Interviewer: This site on a DUF3077 domain-containing protein mixes exposed backbone, oily side chains and charges. How does a 64-residue minibinder cover the oily parts while satisfying the polar ones?

The target is: MTTDNGKTPLTPGKTRFYQGEGKDAQPLFCIEPGIPCQHAREQASELMDYVRHLTLVGVMDEDPRMVWAAHYLSALAKALMDDAELGMAH

The starting binder is: MKKEYRIYIILSDDEEGKEPFPLLRVINPDYSPEEIEKILDEFVEVIKEVLGDKIKVIIEEVEE

Designer: Every structure and binding outcome here is computed, with nothing measured. Residues belong to the binder unless I call them the target's.

Interviewer: What does R6→K + L11→I + V50→K do?

Designer: Predicted affinity holds about level, so the start remains the baseline. K6 loses the salt bridge to target E32. I11 keeps leucine's packing partners, though not its backbone hydrogen bond to target Y50, and K50 still touches target M66.

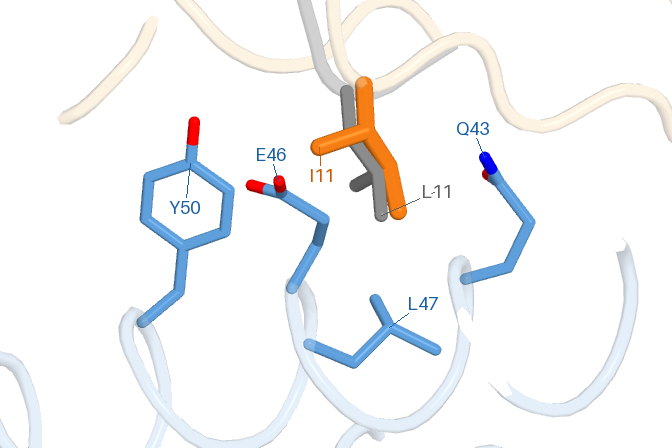
L11→I beside target Q43, E46, L47 and Y50, with the old side chain gray, the new orange and target residues blue. Each close-up shows one of several predicted models, with close polar atoms joined by dashes; only those that persist from model to model count as bonds in the text.

Interviewer: And N28→Q + F43→W?

Designer: It roughly ties in silico and is not kept. W43 adds target Y18 and F29 to its contact with target Y72, and Q28 reaches target L28 as Y31 leaves it. Extra contacts need not mean improvement.

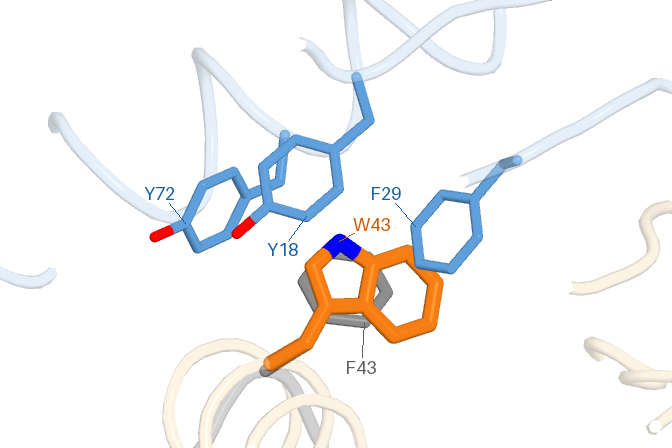
F43→W beside target Y18, F29 and Y72.

Interviewer: What about L24→I + V50→A?

Designer: This outperforms in silico and becomes the baseline. On the second strand, I24 keeps target F17 and F29 and adds L76, perhaps fitting that oily patch better. In the helix, A50 retains target M66 but releases L54. Either change could be responsible.

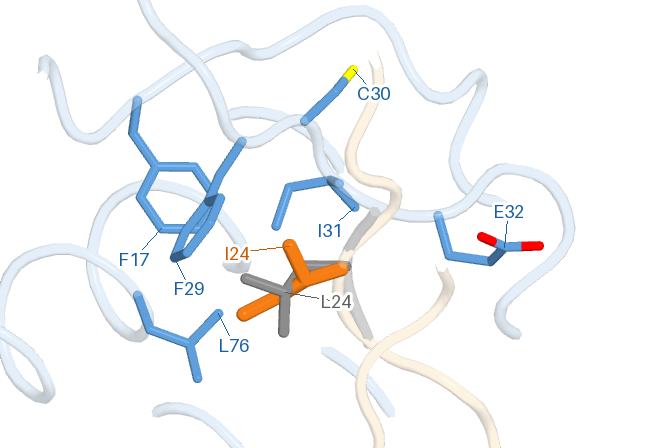
L24→I beside target F17, F29 and L76.

Interviewer: How does I7→V + L23→R + L40→Y fare?

Designer: Predicted affinity falls sharply, and no reliable binding arrangement emerges. In the baseline, I7 and L40 touch target F29, and L23 touches target L80. Adding charge and bulk to those nonpolar contacts may be the trouble.

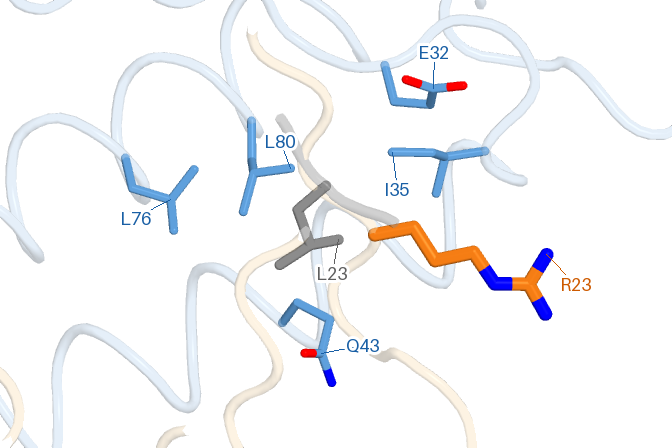
L23→R overlaid on the baseline pose, near target I35, L76 and L80.

Interviewer: Take E4→K + A50→V + L51→P.

Designer: That variant underperforms in silico. P51 gives up leucine's contacts with target Y50 and L54, and proline, lacking a backbone NH, may distort the helix. V50 only grazes target L54, while position 4 has no stable contact either way.

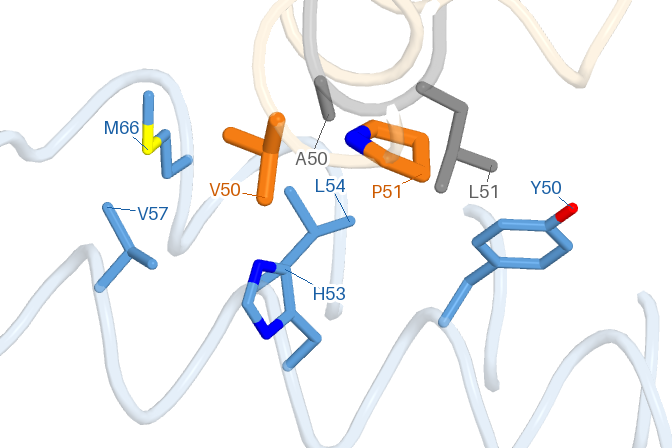
A50→V + L51→P near target Y50, L54 and M66, with the old binder overlaid on the new pose.

Interviewer: And E49→K + L51→P?

Designer: Predicted affinity falls. The salt bridge from E49 to target R65 gives way to neighboring positive charges, which probably repel. P51 keeps target L54 but loses Y50, so charge may not be the only cause.

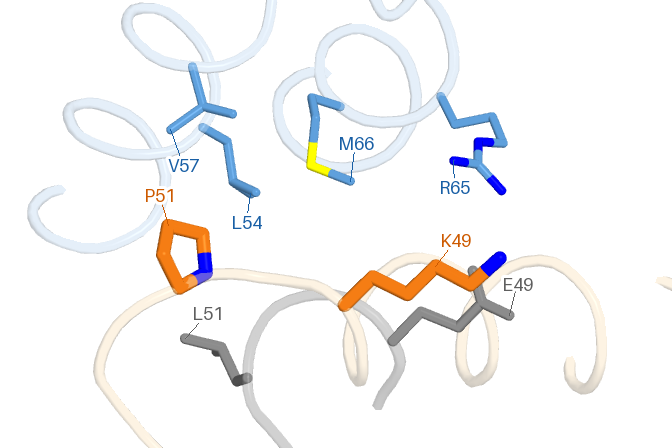
E49→K + L51→P near target L54 and R65, with the old binder overlaid on the new pose.

Interviewer: What comes of S12→A + F21→Y + R25→S?

Designer: Predicted affinity rises, and all three enter the baseline. Loop residue Y21 adds target I35. S25 keeps its backbone pairing with target C30 and trades a salt bridge to target E32 for a hydrogen bond, while I27 regains backbone pairing with target L28. The shorter side chain may help the strands align. A12 keeps only its backbone bond to target Y50.

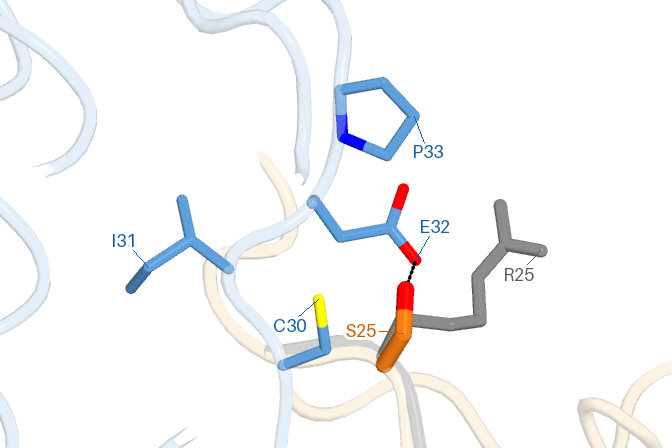
R25→S beside target C30 and E32.

Interviewer: Consider V26→S + Y31→I + K54→W.

Designer: It underperforms heavily in silico. Polar S26 only brushes target L28 and F29, where valine packs, and I31 lacks the hydroxyl that bonds to target Q26's backbone. W54's added packing against target Y50 and H53 apparently cannot compensate.

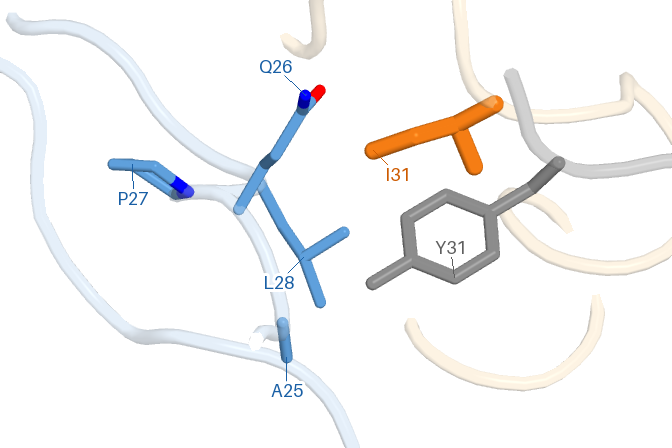
Y31→I beside target Q26 and L28.

Interviewer: What about Y21→T + V26→Y + L40→F?

Designer: Predicted affinity falls steeply. Y26 loses valine's packing against target L28 and F29, and F40 also leaves target F29, suggesting that the rings fit poorly. T21 gains a hydrogen bond to target H39 but loses target P36.

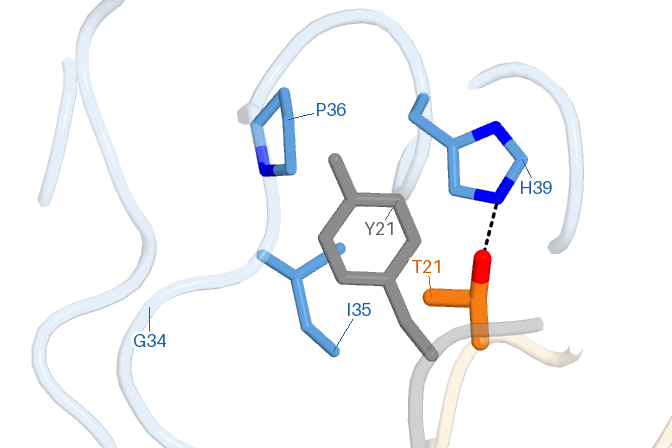
Y21→T beside target I35, P36 and H39.

Interviewer: And A12→L + I24→A + A50→E?

Designer: In silico, it underperforms by a wide margin. A24 loses target F29 and L76, and L12 loses the backbone bond to target Y50. E50 puts a carboxylate against target L54 and M66, probably a poor substitute for water.

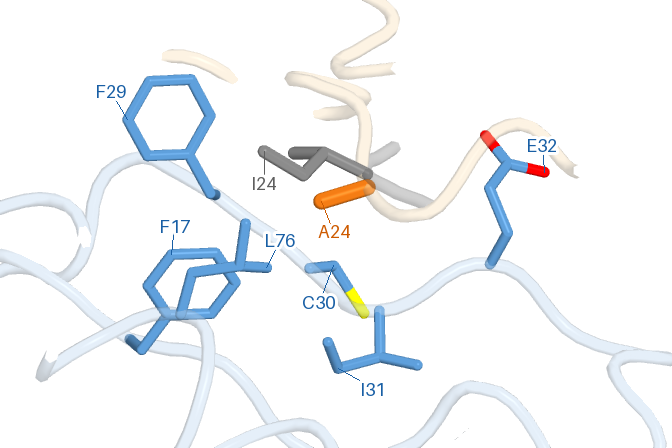
I24→A beside target F17, F29, I31 and L76.

Interviewer: How does F43→L + I47→V compare?

Designer: Predicted affinity falls. The shorter V47 only skims target L73, against which isoleucine packs. L43 retains target F29 and Y72 and adds Y18, though it may match these aromatic neighbors less well than a ring does.

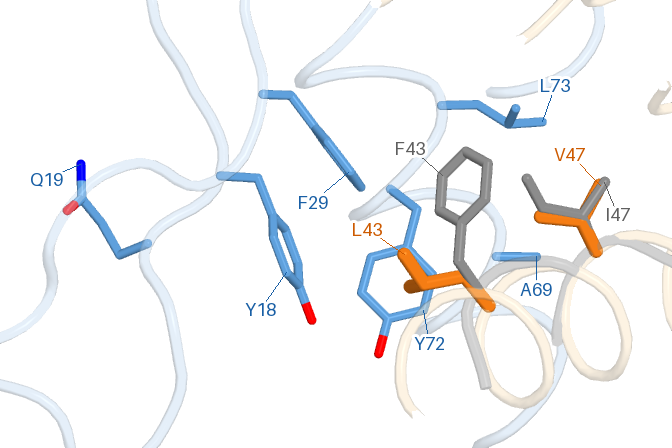
F43→L + I47→V beside target F29, Y72 and L73.

Interviewer: What does Y21→W + S25→R + N28→K do?

Designer: It underperforms in silico, although R25 restores the salt bridge to target E32, W21 keeps tyrosine's partners and K28 gains packing. V26 does lose target L28, but the contacts offer no clear explanation.

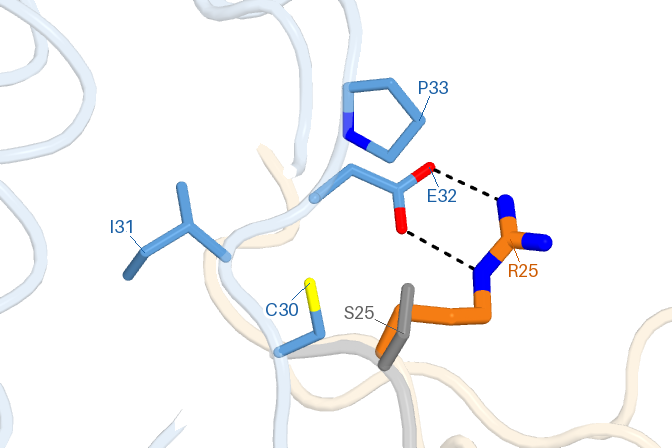
S25→R beside target C30 and E32.

Interviewer: Take L23→Q + F43→L.

Designer: There is a large fall in predicted affinity. Q23 keeps the backbone pairing with target E32 and bonds to target Q43, but sets a polar amide against target L80. L43 keeps phenylalanine's partners. I suspect the polarity, though neither change appears alone.

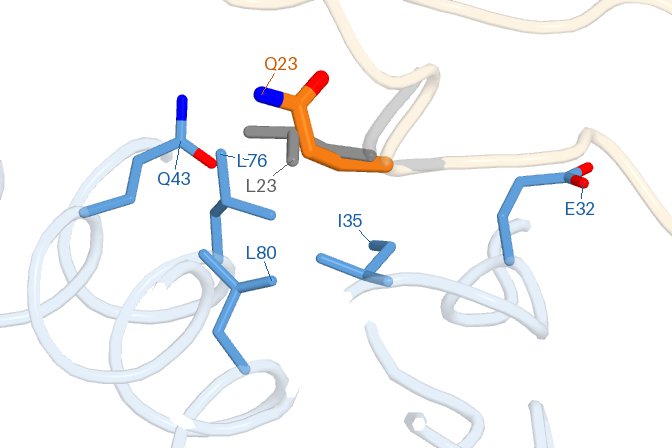
L23→Q beside target E32, Q43 and L80.

Interviewer: And M1→E + P22→I + I24→E?

Designer: This underperforms severely in silico, with no dependable pose. The baseline's M1 touches target R16, and P22 touches target E32. I24 lies against target F17, F29 and L76, where burying an acid is probably especially costly.

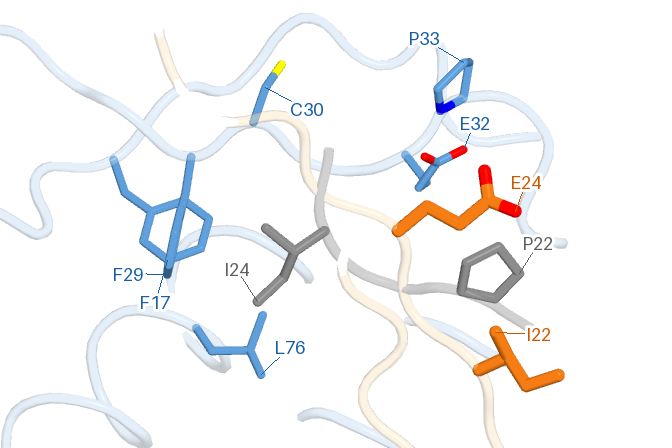
P22→I + I24→E overlaid on the baseline pose, near target F17, F29, E32 and L76.

Interviewer: What about V46→I + A50→D?

Designer: Predicted affinity falls a long way. I46 keeps target A69 but loses the rings of target W68 and Y72. D50 bonds to target H53, yet its charge sits against nonpolar target M66. Both may contribute.

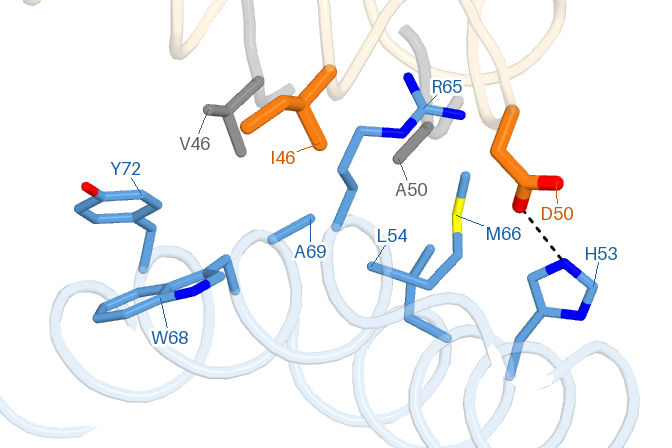
V46→I + A50→D beside target H53, M66, W68, A69 and Y72.

Interviewer: How does D14→A + I47→L + A50→G fare?

Designer: It outperforms in silico and becomes the baseline. A14 removes a loop charge near target E46, plausibly easing repulsion. L47 keeps target L73, which L51 now reaches too. G50 makes only light contact, perhaps letting the helix settle differently. Their separate effects are unknown.

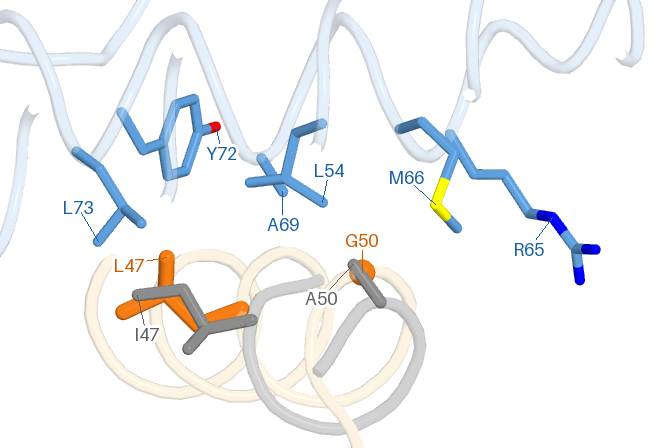
I47→L + A50→G beside target L54, M66, A69 and L73.

Interviewer: Consider L11→A + E42→L.

Designer: Predicted affinity falls sharply. On the first strand, A11 loses most of leucine's packing against target E46, L47 and Y50. In the helix, L42 cannot make glutamate's hydrogen bond to target Y72. Either loss could matter.

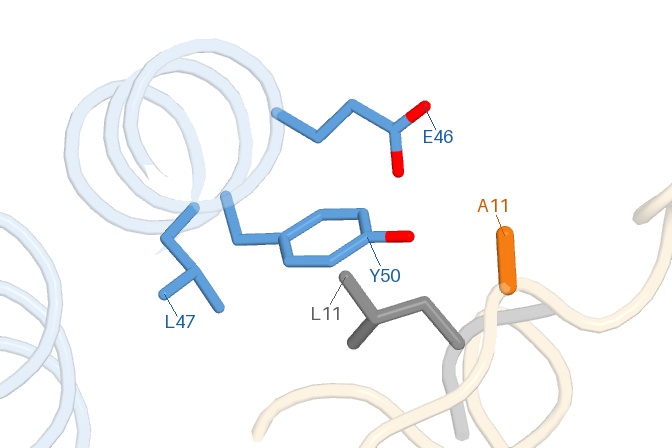
L11→A beside target E46, L47 and Y50.

Interviewer: And S25→K + Y31→W?

Designer: The variant underperforms in silico. K25 keeps its backbone pairing but loses the hydrogen bond to target E32. W31 still touches target L28 but no longer bonds to target Q26. Both changes remove a hydroxyl that seems well placed.

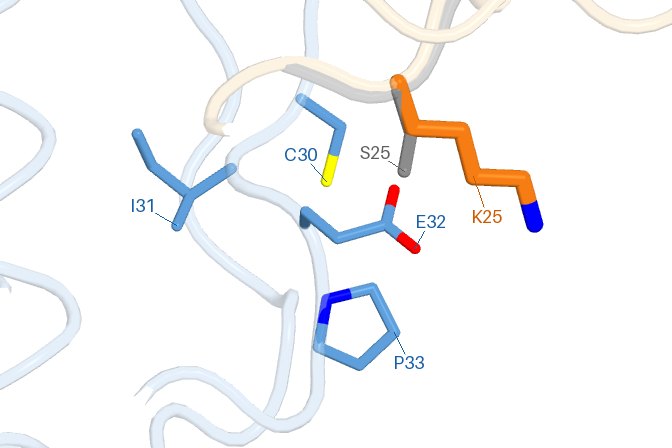
S25→K beside target C30 and E32.

Interviewer: Which design is best overall?

Designer: The one carrying S12→A + D14→A + F21→Y + L24→I + R25→S + I47→L + V50→G, which far outperforms the start in silico and has a confidently predicted interface.

Its sequence is: MKKEYRIYIILADAEEGKEPYPLISVINPDYSPEEIEKILDEFVEVLKEGLGDKIKVIIEEVEE

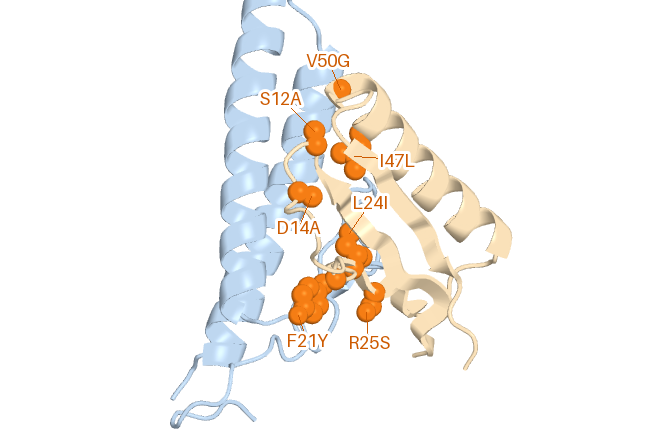
The final complex, with the target pale blue, the binder pale orange and side chains that differ from the start as orange spheres.

Interviewer: What does this target want from a binder?

Designer: The predictions favor a strand whose backbone at 23, 25 and 27 pairs with target E32, C30 and L28. Aliphatic L23, I24 and V26 cover the oily surface alongside, and L11 covers target L47 and Y50. They also favor a ring at 21, hydroxyls at 25 and 31, and a helix offering a hydrogen bond acceptor at 42, an aromatic at 43, and aliphatic side chains at 40, 46, 47 and 51. Small residues suit position 50, though lysine is tolerated.

Because the changes come in groups, each preference is an inference. With that caution, the predictions argue against polar or charged side chains at 23, 24 and 26, trimming 11 or 24 to alanine, acids at 50, proline at 51, and placing like charges beside target E46 or R65.